# Antibody swaps against a polymerase beta nucleotidyltransferase domain-containing protein

The target was a bacterial polymerase beta nucleotidyltransferase domain-containing protein: MISKKQALIRLQGFKETNGSKYGIVSLGVFGSLARNQASENSDVDVVVETLNVDAFQMVHLKDELKNLLNTEIDIVRKRPTMNPFLKKRIEQDAVYV

The starting antibody Fv, numbered sequentially along each chain, was: VH: EVQLLESGPELVRLGASVKVSCKASGYTFTDYSMYWVKQSHGKSLEWIGYIYPKTGVDSYNQKFKGKATLTVDKSSSTAFMHLNSLTSEDSAVYYCARYDSDVVTDTVKGYWGQGTSVTVSS VL: DIVMTQAAPSVPVTPGESVSISCRSSKSLVDRGGVIHLYWFLQRPGQSPQLLIYRASNRASGVPDRFSGSGSGTAFTLRISKVEAEDVGVYYCMQLLELPVTFGGGTKLDVK

Structure prediction before any mutation:
């Protein structure tokens, strides 16, 4: 399992080099990795705010982040209508690059 | 109104190439991906791949890598699909399509071209 | 690749009756945010496909109330109440959780 510190370093580099490609405004981790509670088989929970509302862009971004972090990725796009429990957890836990 | 107007039917020879166009209107062409779908006669739909016109980012179904190439011309708001080395298995109707997902309302709209029939003759 | 399966290739129906069309996926289509990446399309004879239902249960713009979608995880249902003659065609489910996008094999609604 990639460490929280290493995940944030790689995400920062990705945002710098590929951010415009996907319209990324903000990018971060949340969930068990952000809380330093990830197990060896945990997915990495990623939150993104993007100007590109396109579904294929989001699925493709997920695939790129999987390769970047060499692990399974759950990606969530911030949006006004998102699940309120998830929104609260992101607000509490997320660490942005 | 959003419209996707595909090019007309193609009758092409084995081993040749064909280029299908999809002219978009009624929206900002560069803001939304265009994806392509193959429908062989009497068969289901197969996703070929997509291209995001703003950045040129694309992804292909592995089945169509080497067969199909997706491009866009931003100045004419037109997406293109190039099929090479045509065989009888490539005879099908080809659709361009896009989704619209509204950030505020979280709604989805789907738009499809009318389809382009490609017939590969022996 | 996520395999989408529509077990019934056709369903006969009489106008005014209700019908359900099933779709199964080889993998859960629910993402971390609880969004269900399952879509339904109708292809009427001689026409291109038309989006009916997005995210398992939401009707697309202009789609009549008689169409409803349900299900989660790996099992999904499209229900058509009070079938009309214009509902004839082939119904496809589709997933957009992962690339490549995959479709079910289709279920033809044969309106008598």
């Amino acid at each position: 399992m990639i460490s929280k510190k290493q995940a944030l370093i790689r995400l920062q580099g990705f945002k710098e080099t590929n951010g415009s490609k996907y319209g990324i405004v903000s990018l971060g981790v949340f969930g068990s990795l952000a809380r330093n509670q990830a197990s060896e088989n945990s997915d990495v929970d990623v939150v993104v705010e993007t100007l590109n509302v396109d579904a294929f862009q989001m699925v493709h971004l997920k695939d790129e982040l999987k390769n970047l972090l060499n692990t399974e990725i759950d990606i969530v796009r911030k949006r006004p209508t998102m699940n309120p429990f998830l929104k609260k957890r992101i607000e509490q836990d997320a660490v942005y690059v | 109104e959003v419209q996707l107007l595909e090019s007309g039917p193609e009758l092409v020879r084995l081993g040749a190439s064909v280029k299908v166009s999809c002219k978009a209107s009624g929206y900002t062409f560069t803001d939304y991906s265009m994806y392509w779908v193959k429908q062989s006669h009497g068969k289901s739909l197969e996703w070929i791949g997509y291209i995001y016109p703003k950045t040129g980012v694309d992804s292909y179904n592995q089945k169509f890598k080497g067969k199909a190439t997706l491009t866009v011309d931003k100045s004419s708001s037109t997406a293109f699909m190039h099929l090479n080395s045509l065989t009888s298995e490539d005879s099908a109707v080809y659709y361009c399509a896009r989704y619209d997902s509204d950030v505020v309302t979280d709604t989805v709209k789907g738009y499809w071209g009318q389809g382009t029939s490609v017939t590969v003759s022996s | 690749d996520i395999v989408m399966t529509q077990a019934a290739p056709s369903v006969p129906v009489t106008p005014g009756e209700s019908v359900s069309i099933s779709c199964r996926s080889s993998k859960s289509l629910v993402d971390r945010g609880g969004v269900i990446h399952l879509y339904w399309f109708l292809q009427r004879p001689g026409q291109s496909p038309q989006l009916l239902i997005y995210r398992a249960s939401n009707r697309a713009s202009g789609v009549p109330d008689r169409f409803s979608g349900s299900g989660s995880g790996t099992a999904f249902t499209l229900r058509i109440s009070k079938v009309e003659a214009e509902d004839v065609g082939v119904y496809y489910c589709m997933q957009l959780l992962e690339l490549p996008v995959t479709f079910g094999g289709g279920t033809k609604l044969d309106v008598k």

Every structure and every effect on binding came from a computer prediction of the interface, not from measurement.

Candidate 1. The light chain took L to R at position 96 and V to H at position 101. Predicted affinity declined steeply from the running best, here the starting antibody. Both original residues had rested on target F56, the leucine also on V59, and the variant could not be placed reliably. Polar side chains probably suited this hydrophobic patch poorly.

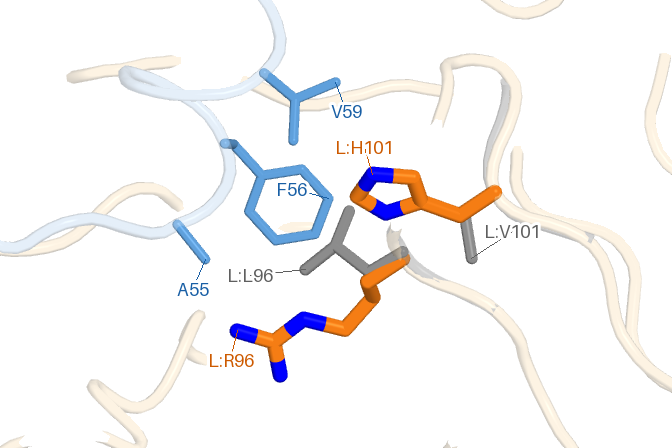
Light L to R at position 96 and V to H at position 101, overlaid on the earlier pose near target F56 and V59, with old side chains gray, new ones orange and target residues blue. Each close-up shows one of several predicted models, with close polar atoms joined by dashes; a bond that most other predictions lack is treated as absent in the text.

Candidate 2. The heavy chain took K to Y at position 54. Versus the running best, this was predicted to be the weaker binder. The lysine had no consistent partner and the variant's placement was uncertain, so contacts left the loss unexplained.

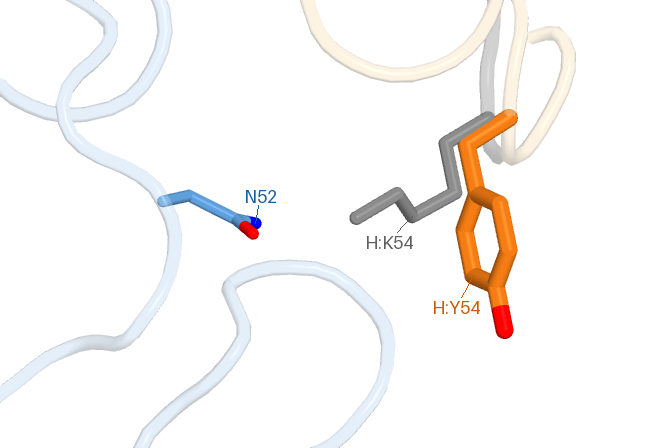
Heavy K to Y at position 54, overlaid on the earlier pose near target N52.

Candidate 3. After heavy S to F at position 33, computed affinity stood above that of the running best, and the swap was kept. Serine had hydrogen-bonded to target D54; the ring instead lay against target K21, Y22 and Q57. Heavy Y35 gained hydrogen bonds to target D54 and the Q57 backbone, perhaps compensating while the ring buried more surface.

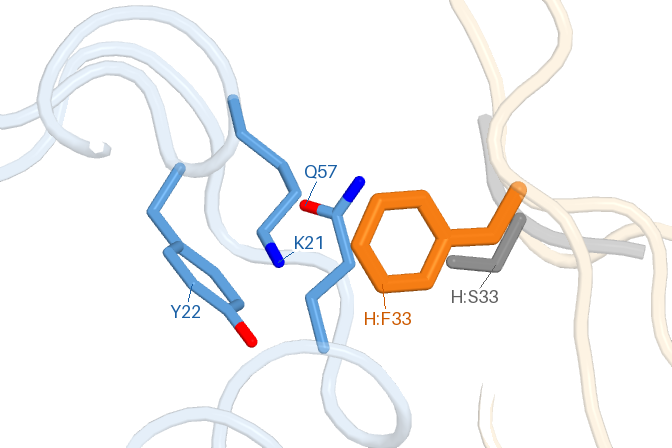
Heavy S to F at position 33, in the new pose beside target K21, Y22 and Q57.

Candidate 4. Heavy S to Y at position 101 came with light R to V at position 32. The modelled effect was reduced binding against the running best. Tyrosine traded a hydrogen bond with the target V53 backbone for one with R77, and added packing. Valine forfeited arginine's salt bridges to target D45 and D74, which may have outweighed that.

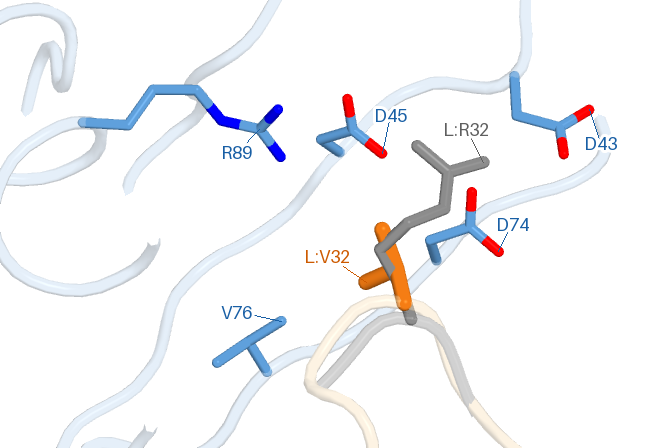
Light R to V at position 32, near target D45, D74 and V76.

Candidate 5. The light chain took L to Y at position 96. The affinity prediction was a large decline from the running best. Leucine had nestled against target A55 and F56, whereas tyrosine yielded no dependable complex. Its larger, hydroxyl-tipped ring probably did not fit there.

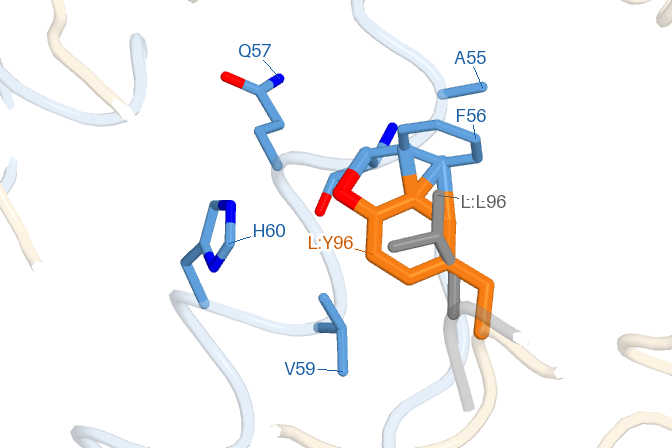
Light L to Y at position 96, near target A55, F56 and V59.

Candidate 6. Heavy F to S at position 33 came with light R to V at position 32. This variant was expected to bind more weakly than the running best. The antibody shifted, and serine regained its bonds to target D54 while heavy Y35 lost its own. Valine touched target F30 and D74, apparently too little to replace the ring's packing and arginine's salt bridges.

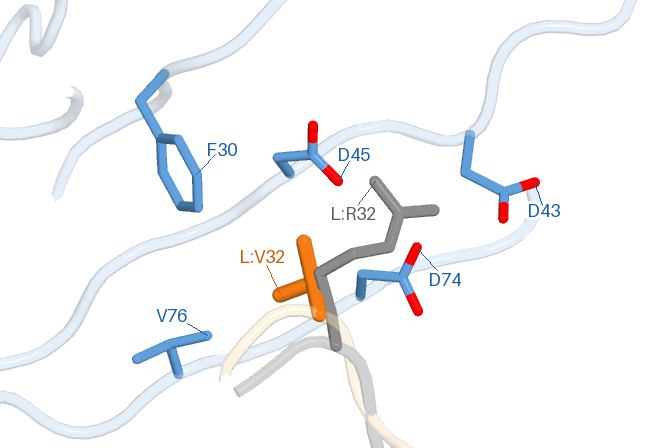
Light R to V at position 32, near target F30, D45 and D74.

Candidate 7. The heavy chain took F to I at position 33, Y to G at position 35 and Y to W at position 50. Predicted affinity stood far below that of the running best. The original rings had engaged target residues including D54, F56, Q57 and H60. No convincing arrangement survived their replacement, and no single swap could be blamed.

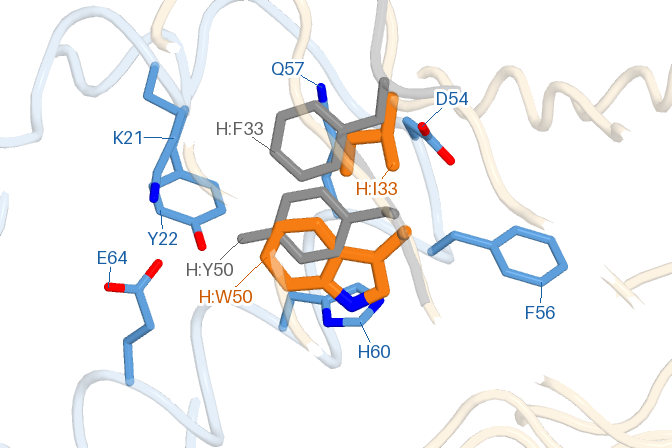
Heavy F to I at position 33 and Y to W at position 50, overlaid on the earlier pose near target F56, Q57 and H60.

Candidate 8. Heavy Y to H at position 32 and F to S at position 33 joined light L to F at position 99. The computed effect on binding was an improvement, making this the running best. Histidine only grazed target D54, while serine hydrogen-bonded to it. Phenylalanine kept leucine's contacts with target V59 and H60 but exchanged D63 for F56. In the shifted pose, heavy Y50 also reached target F56 and bonded to Q57 and H60, suggesting a better-fitted aromatic cluster.

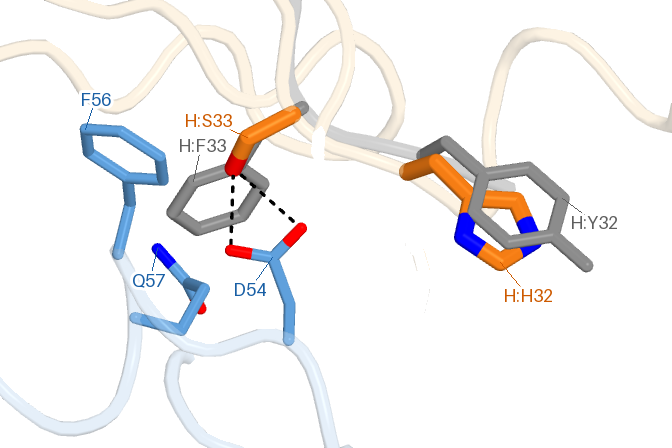
Heavy F to S at position 33 and Y to H at position 32, in the new pose beside target D54, F56 and Q57.

Candidate 9. With heavy D to T at position 58, modelled affinity declined from the running best. Both side chains merely brushed target H60, and heavy D106 even gained a salt bridge to target R77. The contacts offered no explanation.

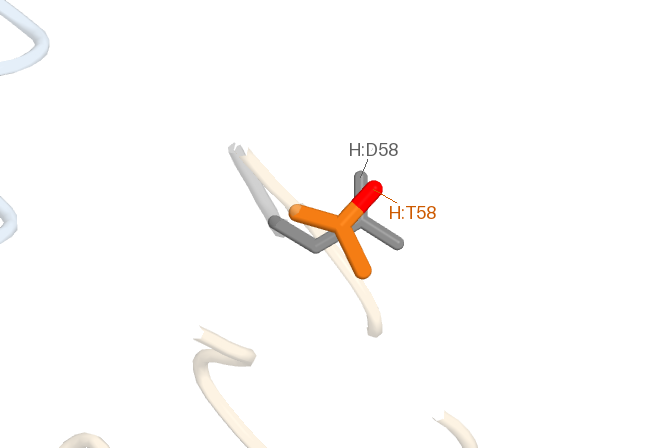
Heavy D to T at position 58, with no target residue close enough to draw.

Candidate 10. The light chain took R to V at position 32 and L to Y at position 97. This was predicted to be the stronger binder and became the running best. Valine lost the salt bridge to target D45, but stayed against F30, D74 and V76 and added a backbone hydrogen bond to D74. Tyrosine retained a backbone bond to target K62 and also leaned on that residue. Since valine had appeared in two losing candidates, the tyrosine or the altered surroundings may have made the difference.

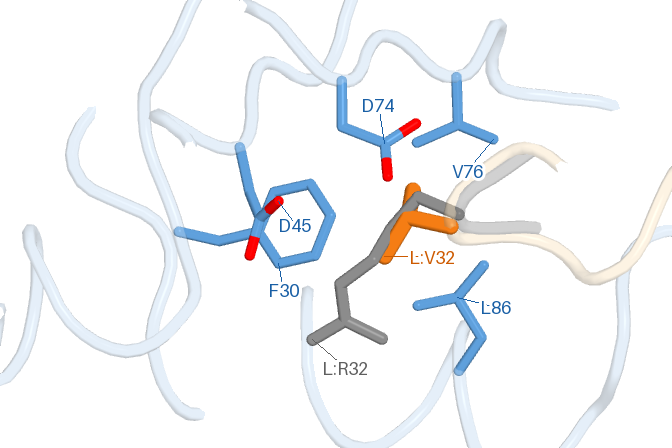
Light R to V at position 32, near target F30, D74 and V76.

Candidate 11. The heavy chain took S to N at position 33, Y to W at position 35 and Y to W at position 99. Computed affinity stood far below that of the running best. All three still touched target F56, but the antibody moved, serine's bonds to target D54 vanished, and heavy Y52 lost its packing. The added bulk probably crowded the site.

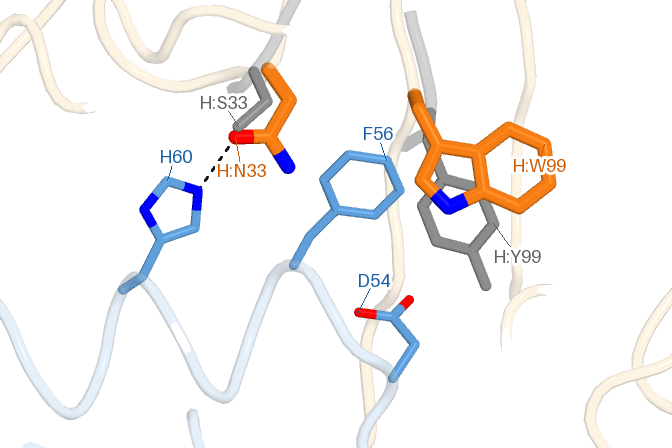
Heavy S to N at position 33 and Y to W at position 99, in the new pose beside target D54 and F56.

Candidate 12. Heavy H to N at position 32 and Y to L at position 52 joined light K to W at position 27. The predicted effect was a large reduction in binding against the running best. Asparagine, like histidine, skimmed target D54. Leucine kept only target Q57, losing N52 and D54, and tryptophan gave up lysine's salt bridge to target E72. Either loss could have mattered.

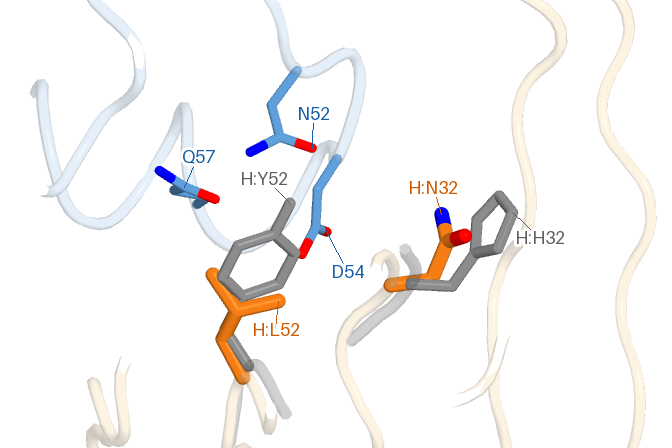
Heavy Y to L at position 52 and H to N at position 32, near target N52, D54 and Q57.

Candidate 13. Heavy Y to S at position 50 and D to T at position 58 joined light F to L at position 99. Expected affinity declined sharply from the running best. Heavy position 58 had little contact to lose. The likelier cost was removing two rings from target F56, along with tyrosine's hydrogen bonds to target Q57 and H60.

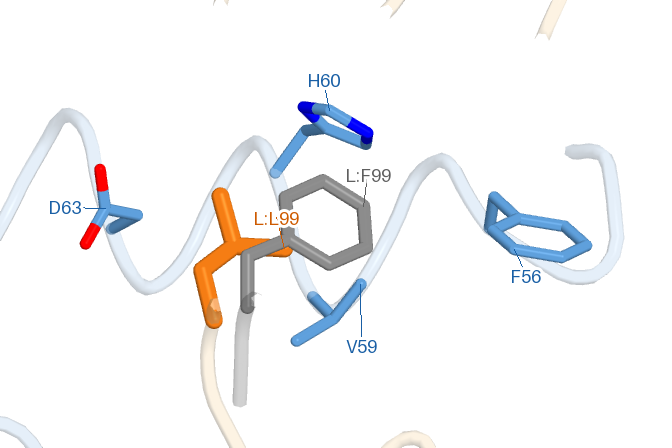
Light F to L at position 99, near target F56, V59, H60 and D63.

Candidate 14. Heavy Y to P at position 52 came with light F to D at position 99. Versus the running best, this was modelled as the weaker binder. Proline lost tyrosine's hold on target N52 and D54. Aspartate hydrogen-bonded to target H60, but left F56 and sat near D63, where the negative charges probably repelled each other.

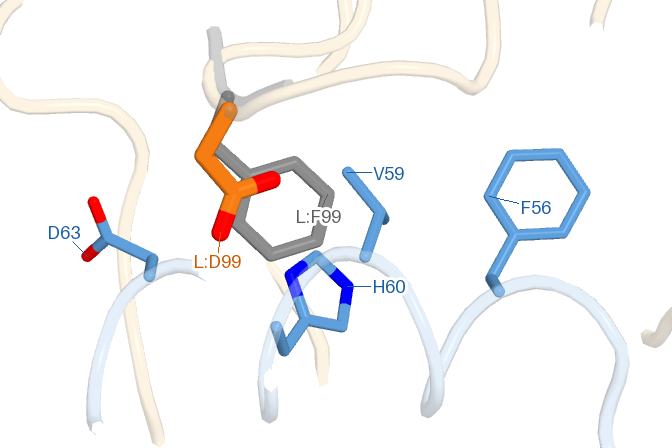
Light F to D at position 99, near target F56, H60 and D63.

Candidate 15. The heavy chain took T to N at position 55, Y to L at position 99 and S to Y at position 101. Predicted affinity stood above that of the running best, and all three were kept. Two previously idle positions engaged: asparagine bonded to the target K21 backbone, while tyrosine lay on target V53 and bonded to R77. Leucine kept target F56 but lost A55. The new contacts plausibly helped, though no swap was tested alone.

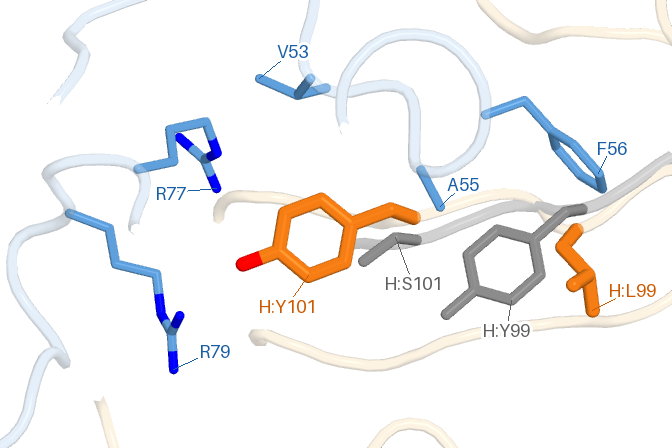
Heavy Y to L at position 99 and S to Y at position 101, near target V53, F56 and R77.

Candidate 16. Heavy S to D at position 33 and Y to R at position 50 joined light V to I at position 32. The computed effect on binding was a severe reduction from the running best. No trustworthy pose emerged. Isoleucine was a modest change beside target F30 and V76, so the likelier trouble was charge at two positions that had touched hydrophobic target F56.

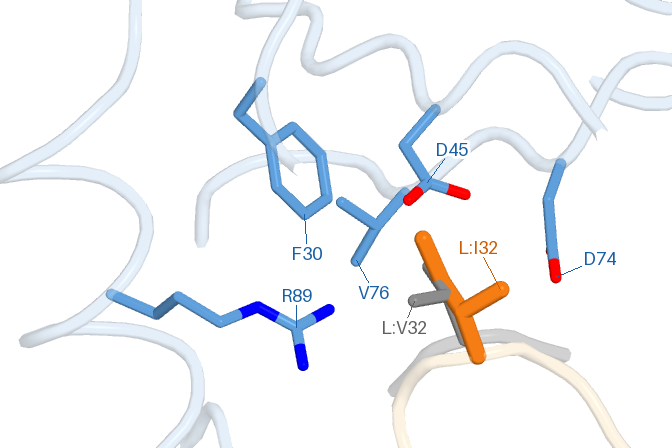
Light V to I at position 32, overlaid on the earlier pose near target F30, D74 and V76.

Candidate 17. Heavy D to W at position 58 and D to T at position 106 joined light V to I at position 32. Predicted affinity showed no real departure from the running best, which was retained. Tryptophan, like aspartate, hardly reached target H60. Threonine lost the salt bridge to target R79, while isoleucine kept valine's contacts and added target D45. These effects may have been small or have cancelled.

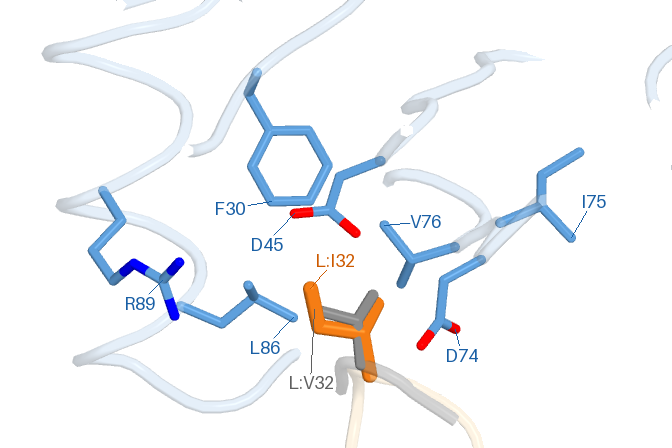
Light V to I at position 32, near target F30, D45, D74 and V76.

The overall best was candidate 15, predicted to bind far better than the start, with a confidently modelled interface. Its new residues were heavy H32, N55, L99 and Y101, and light V32, Y97 and F99: VH: EVQLLESGPELVRLGASVKVSCKASGYTFTDHSMYWVKQSHGKSLEWIGYIYPKNGVDSYNQKFKGKATLTVDKSSSTAFMHLNSLTSEDSAVYYCARLDYDVVTDTVKGYWGQGTSVTVSS VL: DIVMTQAAPSVPVTPGESVSISCRSSKSLVDVGGVIHLYWFLQRPGQSPQLLIYRASNRASGVPDRFSGSGSGTAFTLRISKVEAEDVGVYYCMQLYEFPVTFGGGTKLDVK

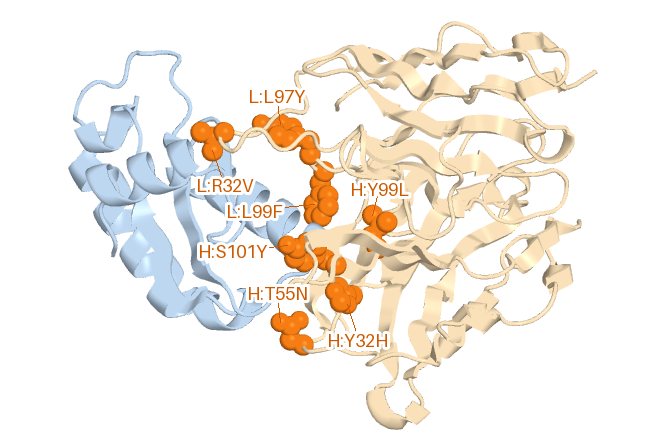
The final complex, with the target pale blue, the antibody pale orange and side chains that differ from the start as orange spheres.

The predictions favored enclosing target F56 and neighboring V59 and H60 with aromatic and aliphatic side chains: heavy Y35, W47, Y50 and L99, and light L96 and F99. Around that core they favored hydrogen bonders, with heavy S33, Y52, N55 and Y101 meeting target D54, N52, K21 and R77, respectively. Phenylalanine also served at heavy position 33, with different partners. In the light chain, valine or isoleucine at position 32 suited target F30 and V76 in designs where light Y97 met target K62.

The predictions disfavored tyrosine at light position 96, and combinations that put charge or extra bulk around target F56 or removed the rings of heavy Y50, heavy Y52 or light F99. They also disfavored tyrosine at heavy position 54 and threonine at heavy position 58, so even positions with little contact were not automatically safe to swap.